Client: The target is the Treponema mannitol/fructose-specific phosphotransferase system IIA component (Ntr-type).

Target sequence: MVLGQVFPKNTIVMDFSSTEKDELFEELVETIHSNYPGFDKNEALNVLNERESKMTTGIMHSVGIPHALIPSIKDSIGAIGISHDGIDYDSLDKAPVHVVFMIIGPDNDPNHHIQILKQLASVLQIPDFVKNLLSLKSTSEIYNFICTSEESLIE

Starting minibinder: MIEEINKVLDKIAKGEFDAPAQQILYLDMLELIKDAIKTTTDKKEKRELKALYREVKRKYKKLLRELDQ

Structure prediction before any mutation:
């Protein structure tokens, strides 16, 4: 179970307070760091912002996938941010983003990082995944939905 | 890393991923290859990584053109 380890319940944010992409990155990095304080927040933010400035991580179907590999972190950890109103993320399809999967991981294990993103890609193509995710009412429901969805992949 | 990237590219070619899933995977692979090029000291491996980067980037650009249609 890869996604349940990367996206723990306590880093799921049901309705983030940020209204802009750069503000959101700060909010989600702080959420991760408050639960996994063993990495450099400024390093993570700098890499996330640099990466995003070169190519948006806002993909179709209302999803953003900001991610960074940094030397100061030992294990991959992420956050899920939900906005029912949506935010301007400069996504490729020009639509607002409603769900953000942020991942911060070590820069010395690229194969594990590929595995995480492959699992994320696989659950995101489940029919109506984002629609169903947005209908959930608690972080526990979201966490269980993510884990159950991954288990259904049988890979 | 190169072996795992080739496996992902094969799965994409076989139609195992839809367009949003392909976007995730291409974005991830491009950054991983770029970082590896910066840190690799072996000339043969660096040449191989640069060739792989061009292949993945070409496929990603093709996907983006198809989505823009």
């Amino acid at each position: 179970m890869v996604l349940g380890q990367v996206f723990p319940k306590n880093t799921i944010v049901m309705d983030f307070s940020s209204t802009e992409k750069d503000e959101l990155f700060e909010e989600l990095v702080e959420t991760i760091h408050s639960n996994y304080p063993g990495f450099d927040k400024n390093e993570a933010l700098n890499v996330l912002n640099e990466r995003e400035s070169k190519m948006t991580t806002g993909i179709m179907h209302s999803v953003g996938i900001p991610h960074a590999l940094i030397p100061s972190i030992k294990d991959s950890i992420g956050a899920i941010g939900i906005s029912h109103d949506g935010i301007d993320y400069d996504s490729l399809d020009k639509a607002p983003v409603h769900v953000v999967f942020m991942i911060i991981g070590p820069d010395n294990d690229p194969n594990h990082h590929i595995q995480i993103l492959k699992q994320l890609a696989s659950v995101l193509q489940i029919p109506d995944f984002v629609k169903n995710l947005l209908s959930l009412k608690s972080t526990s429901e979201i966490y269980n939905f993510i884990c159950t969805s991954e288990e259904s992949l049988i890979e | 890393m190169i072996e795992e990237i080739n496996k992902v590219l094969d799965k994409i070619a076989k139609g195992e991923f839809d367009a949003p899933a392909q976007q995730i995977l291409y974005l991830d692979m491009l950054e991983l290859i770029k970082d590896a090029i910066k840190t690799t000291t072996d000339k043969k491996e660096k040449r191989e990584l640069k060739a792989l980067y061009r292949e993945v980037k070409r496929k990603y650009k093709k996907l983006l053109r198809e989505l823009d249609q």

Consultant: All structures and binding effects discussed here are computed, not measured.

Client: In the first round, binder Pro20 in helix 2 rests against target Met60 and His61. Could p.Pro20Glu cost the binder some predicted grip?

Consultant: Yes, the modelled grip loosens, so proline stays. Glu20 meets target Ile59, Met60 and Leu92 and hydrogen-bonds to the Met60 backbone, but nearby target Asp93 may repel it.

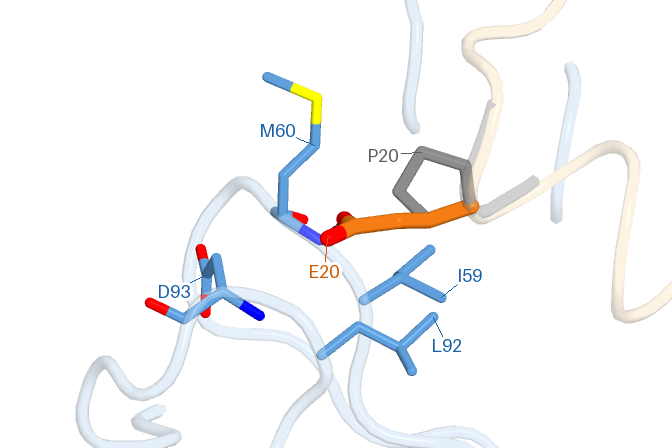
The p.Pro20Glu substitution, old side chain gray and new orange, with target Ile59, Met60, Leu92 and Asp93 in blue. The close-ups each come from a single predicted structure, whose polar contacts are dashed; the text follows the consensus of the predictions, so the two can differ.

Client: Binder loop residue Asp18 touches target Gln125 and shares a backbone hydrogen bond with it. Is p.Asp18Asn predicted to bind more strongly than the start?

Consultant: Yes, it is predicted stronger and carries forward. Asn18 keeps both interactions, while binder Glu31 gains contact with target His67. Removing the charge may help; the local contacts offer no explanation.

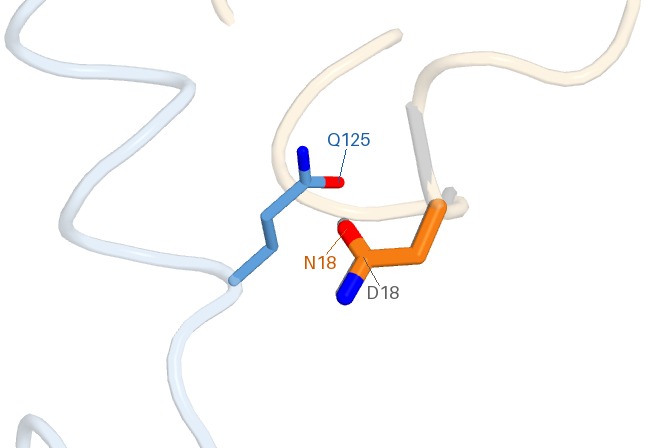
The p.Asp18Asn substitution beside target Gln125.

Client: Binder Lys38, in helix 2, has no lasting target contact. Briefly: p.Lys38His and binding?

Consultant: No predicted effect. Histidine finds no regular partner either, and lysine stays.

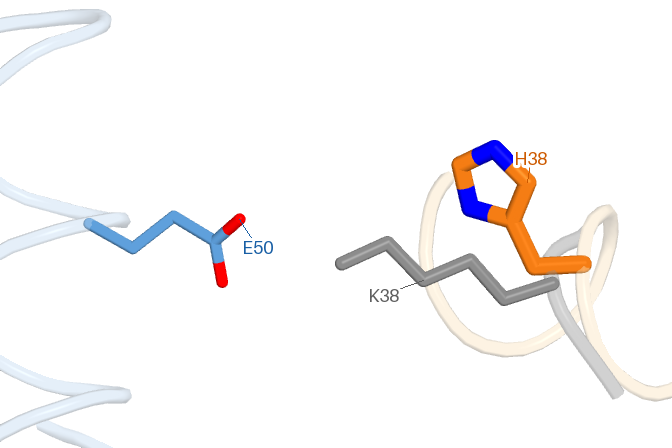
The p.Lys38His substitution with target Glu50.

Client: Binder Leu27, in helix 2, leans on target Met55. Is my colleague right to expect poorer binding from p.Leu27Val?

Consultant: No, predicted binding is comparable. Valine still reaches Met55, which may be enough to match leucine, but it is not adopted.

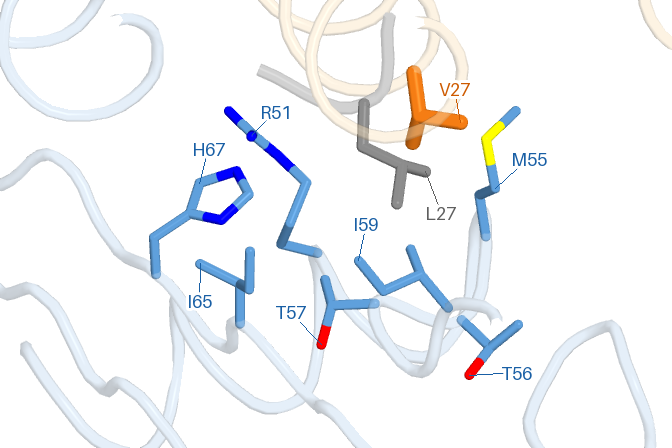
The p.Leu27Val substitution near target Arg51, Met55 and Ile59.

Client: Binder Leu64, in helix 3, only grazes target Leu92. Can you tell me whether p.Leu64Gln improves or worsens binding?

Consultant: Neither; the prediction looks neutral. Glutamine also just brushes Leu92, suggesting a peripheral position. Leucine stays.

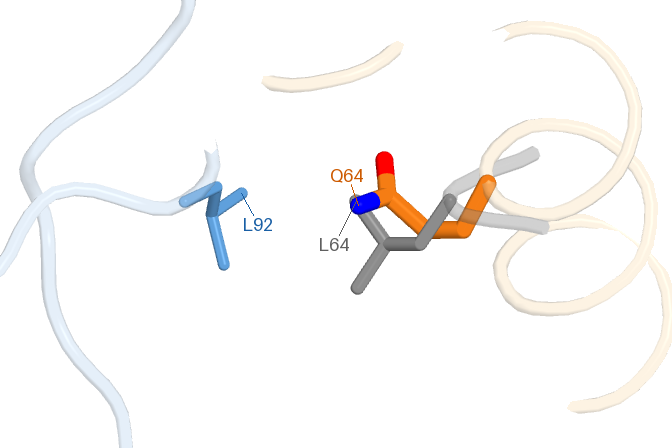
The p.Leu64Gln substitution beside target Leu92.

Client: Could p.Leu64Ile, at that same glancing contact, cost some grip?

Consultant: No, the computed grip stays as before. Isoleucine sits more fully against target Leu92, apparently to little benefit, and is not kept.

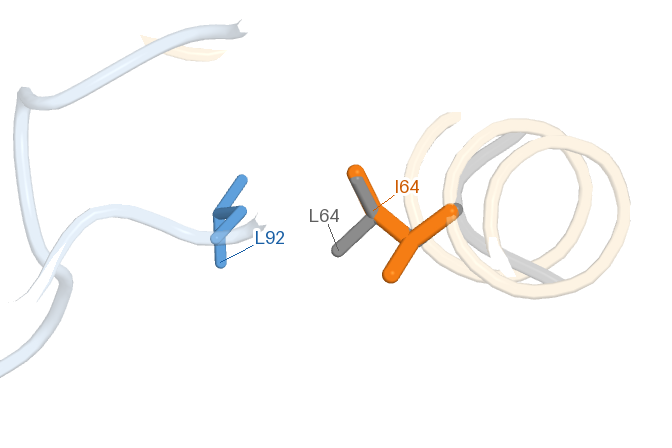
The p.Leu64Ile substitution beside target Leu92.

Client: Back at the binder's unengaged Lys38, is p.Lys38Asn a stronger binder than the best design so far?

Consultant: No, they are predicted equivalent. Asparagine likewise forms no stable contact, which probably explains it. Lysine remains.

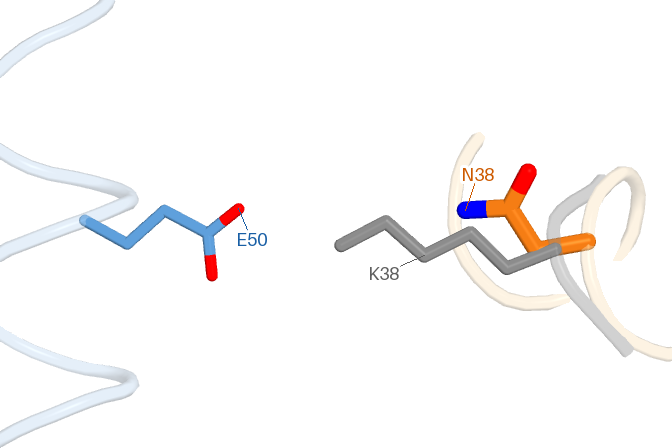
The p.Lys38Asn substitution with target Glu50.

Client: Binder Leu27 still lies against target Met55. Briefly: p.Leu27Phe and binding?

Consultant: It improves predicted binding and joins Asn18 in the best design so far. Phe27 contacts target Arg51, Lys54 and Met55, whose long side chains plausibly suit a broad ring. The pose also shifts, bringing binder Ile5 to target Ile114 and binder Lys11 to target Lys118, so the gain may not be wholly local.

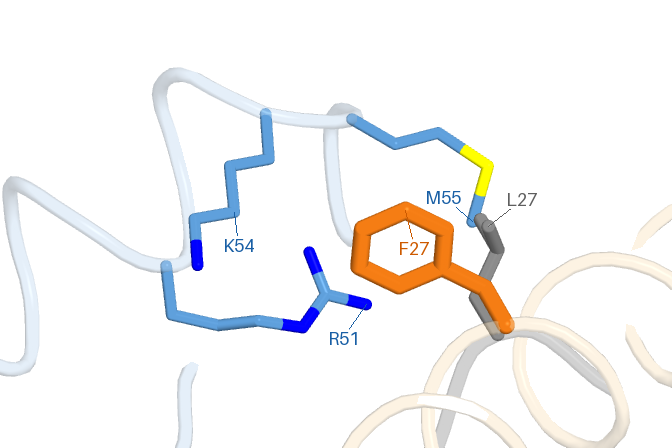
The p.Leu27Phe substitution with target Arg51, Lys54 and Met55.

Client: Binder Ile24, in helix 2, now touches target Met55, Thr57, Ile59 and Ile65. My colleague expects p.Ile24Leu to bind more poorly. Is that true?

Consultant: No, it is predicted to bind more strongly, and it carries forward. Leu24 touches only target Thr57 and Ile59, while binder Leu25 gains target Ala121. Moving the side chain's branch away from the backbone may let the helix settle better.

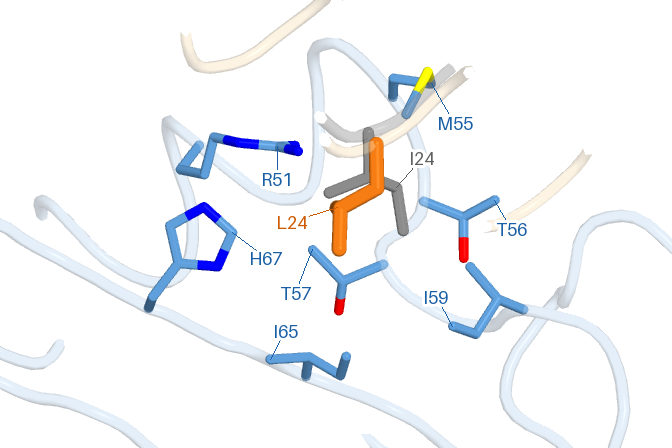
The p.Ile24Leu substitution among target Met55, Thr57, Ile59 and Ile65.

Client: Binder Asp28, in helix 2, forms a salt bridge with target Arg51, hydrogen-bonds to His67, and lies against His67 and Leu117. Does p.Asp28Phe improve or worsen binding?

Consultant: It worsens predicted binding. Phe28 contacts target Ile65, His67 and Leu117, but that probably cannot repay the lost salt bridge and hydrogen bond. Aspartate stays.

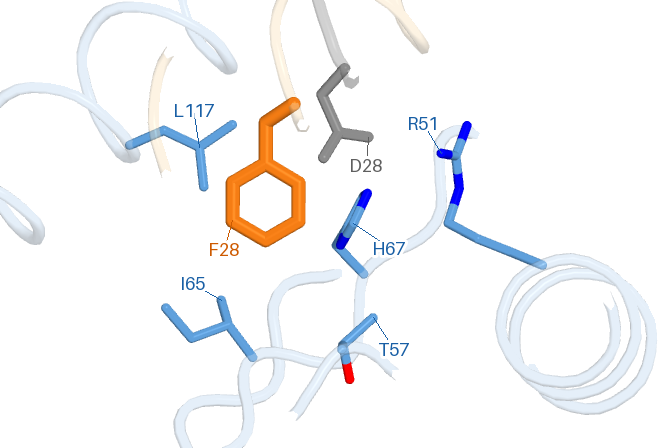
The p.Asp28Phe substitution among target Arg51, Ile65, His67 and Leu117.

Client: Binder loop residue Phe17 covers target Ala121, Ser122 and Gln125. Could p.Phe17Ile loosen the grip?

Consultant: No, the modelled grip is much the same. Ile17 keeps only Ala121, but binder Leu24 gains target His67 and Leu117, perhaps compensating. Phenylalanine remains.

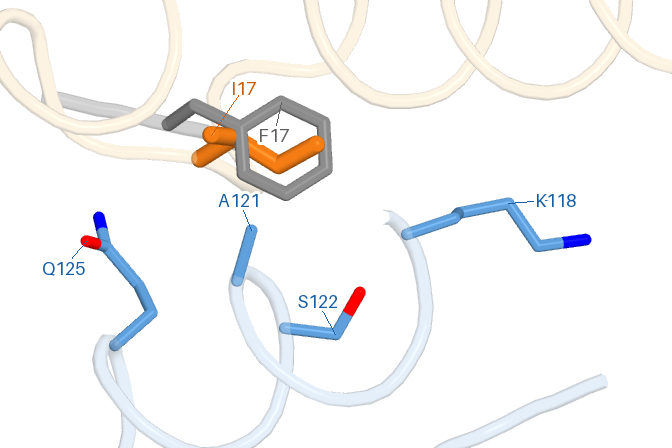
The p.Phe17Ile substitution near target Ala121, Ser122 and Gln125.

Client: Binder Ile33, in helix 2, has no consistent target partner. Is p.Ile33Val stronger than the best design so far?

Consultant: No, it is computed as equivalent and is not kept. Valine also sits away from the target, so the trimming probably matters little.

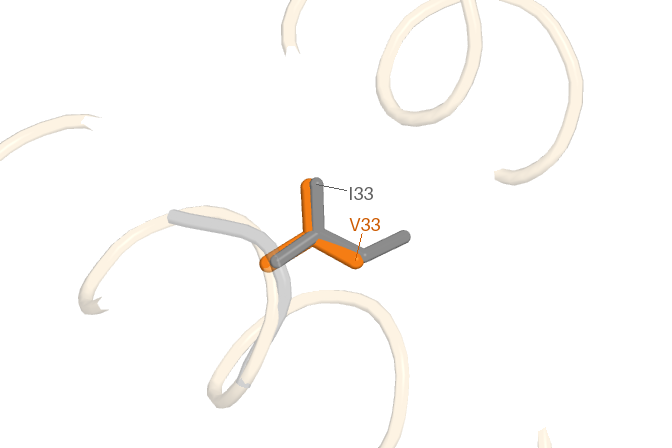
The p.Ile33Val substitution, with no target residue close enough to draw.

Client: Binder Phe27 spans target Arg51, Lys54 and Met55. Briefly: p.Phe27Lys and binding?

Consultant: It severely impairs predicted binding. Lys27 retains only Met55. The likely cause is losing the ring while placing a positive charge near target Arg51 and Lys54.

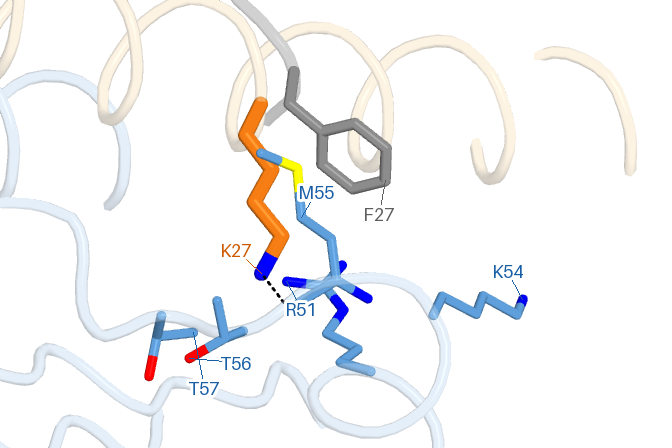
The p.Phe27Lys substitution with target Arg51, Lys54 and Met55.

Client: Binder Leu25, in helix 2, nestles against target Leu117 and Ala121. My colleague expects p.Leu25Ser to bind more poorly. What is your opinion?

Consultant: The prediction agrees, by a large margin. The variant cannot be placed reliably on the target, so its contacts are unknown. Small, polar serine presumably removes a hydrophobic anchor. Leucine stays.

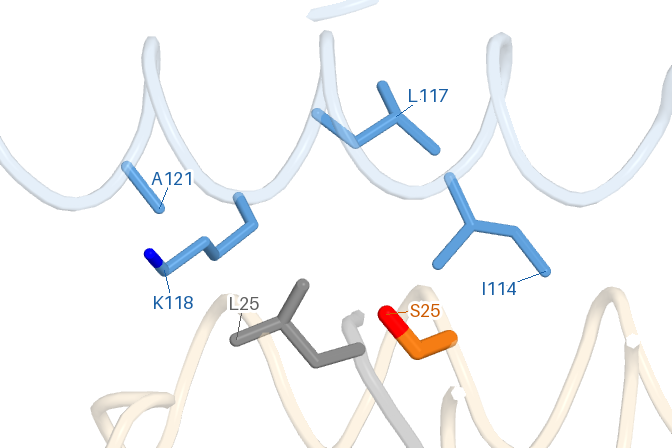
The p.Leu25Ser substitution with target Ile114, Leu117, Lys118 and Ala121.

Client: Returning to binder Phe27, against target Arg51, Lys54 and Met55, does p.Phe27Val improve or worsen binding?

Consultant: It worsens computed binding. Valine reaches only Met55, as leucine does. That may be why it matches leucine in the earlier round yet falls short of phenylalanine, which stays.

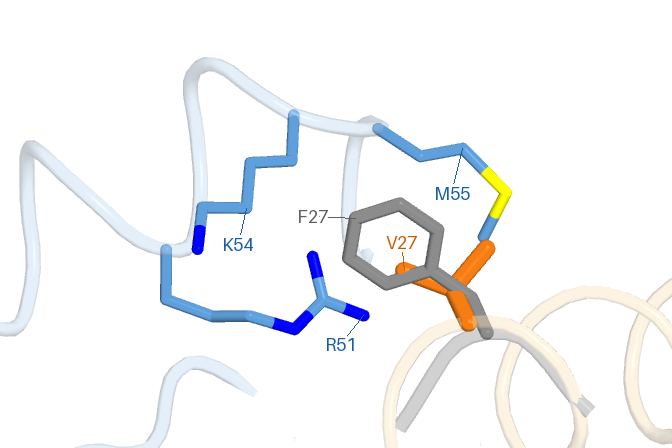
The p.Phe27Val substitution with target Arg51, Lys54 and Met55.

Client: Binder Glu4, in helix 1, touches target Asn111, Ile114 and Gln115, hydrogen-bonding to Gln115. Could p.Glu4Gln cost some grip?

Consultant: No, the predicted grip holds. Gln4 keeps those neighbours, trading that bond for one to target Lys118 and a backbone hydrogen bond with Asn111. The negative charge seems dispensable, though glutamate stays.

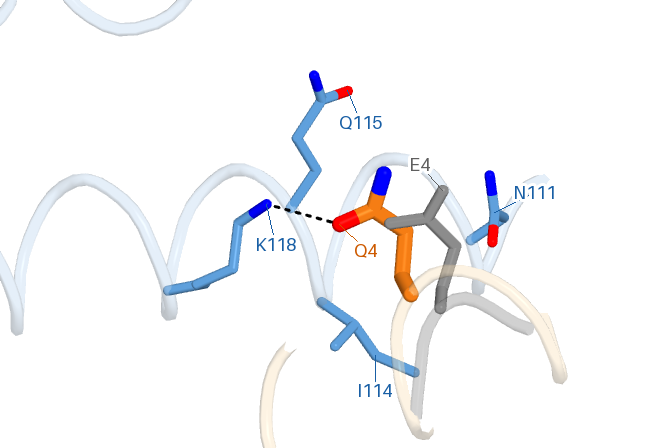
The p.Glu4Gln substitution near target Asn111, Ile114, Gln115 and Lys118.

Client: Starting from those same Glu4 contacts, is p.Glu4Lys stronger than the best design so far?

Consultant: No, it is predicted weaker and is dropped. Lys4 touches only target Asn111, without the hydrogen bond. Repulsion from target Lys118 may contribute.

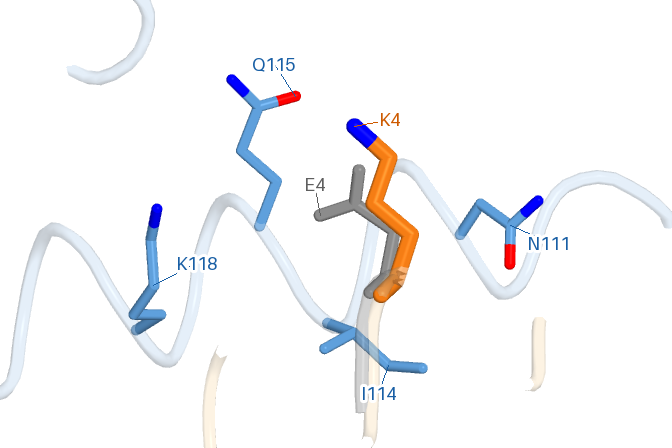
The p.Glu4Lys substitution near target Asn111, Ile114, Gln115 and Lys118.

Client: Binder Leu24 rests on target Thr57 and Ile59. Briefly: p.Leu24Val and binding?

Consultant: It impairs modelled binding. Val24 touches target Met55 and Ile59, and binder Leu25 loses target Ala121. Like isoleucine, valine branches next to the backbone, a shape that seems to fit less well here.

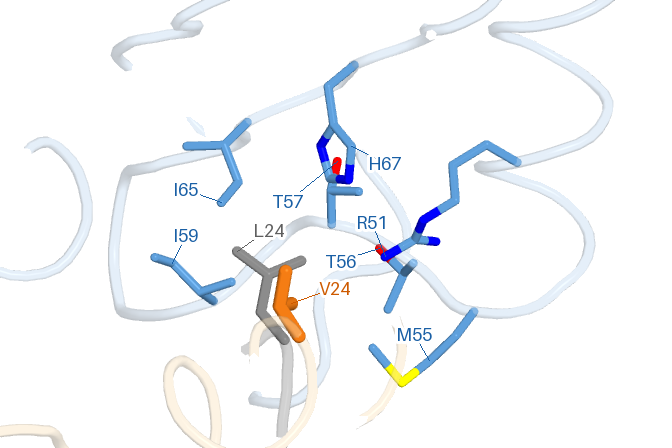
The p.Leu24Val substitution among target Met55, Thr57 and Ile59.

Client: Which design is best overall?

Consultant: The one carrying p.Asp18Asn + p.Ile24Leu + p.Leu27Phe. It is predicted to bind far better than the start, with a confidently modelled interface.

Its sequence: MIEEINKVLDKIAKGEFNAPAQQLLYFDMLELIKDAIKTTTDKKEKRELKALYREVKRKYKKLLRELDQ

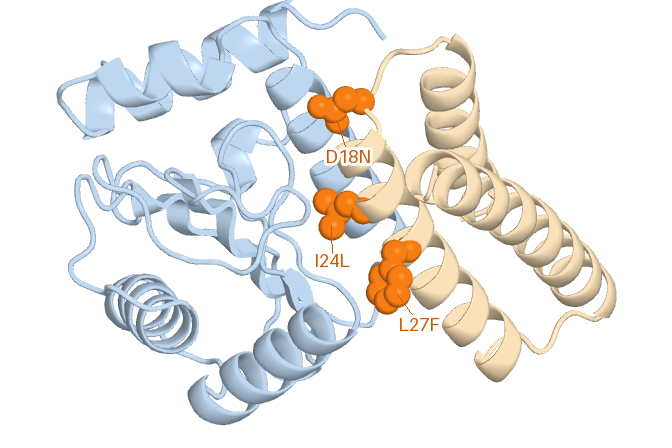
The whole final complex, target pale blue and binder pale orange, with binder Asn18, Leu24 and Phe27 side chains as orange spheres.

Client: What does this target want from a binder?

Consultant: The predictions favor an interface carried by binder helix 2: leucine at 24 against target Thr57 and Ile59, hydrophobic leucine at 25 against target Leu117 and Ala121, an aromatic ring at 27 across target Arg51, Lys54 and Met55, and aspartate at 28 pairing with target Arg51 and His67. Around that core, they favor proline at binder position 20, asparagine over aspartate at 18, and glutamate or glutamine at 4.

They argue most strongly against serine at 25 and lysine at 27, and also against lysine at 4, glutamate at 20, valine or isoleucine at 24, smaller aliphatic residues at 27 and phenylalanine at 28. The substitutions tried at 17, 33, 38 and 64 make little predicted difference.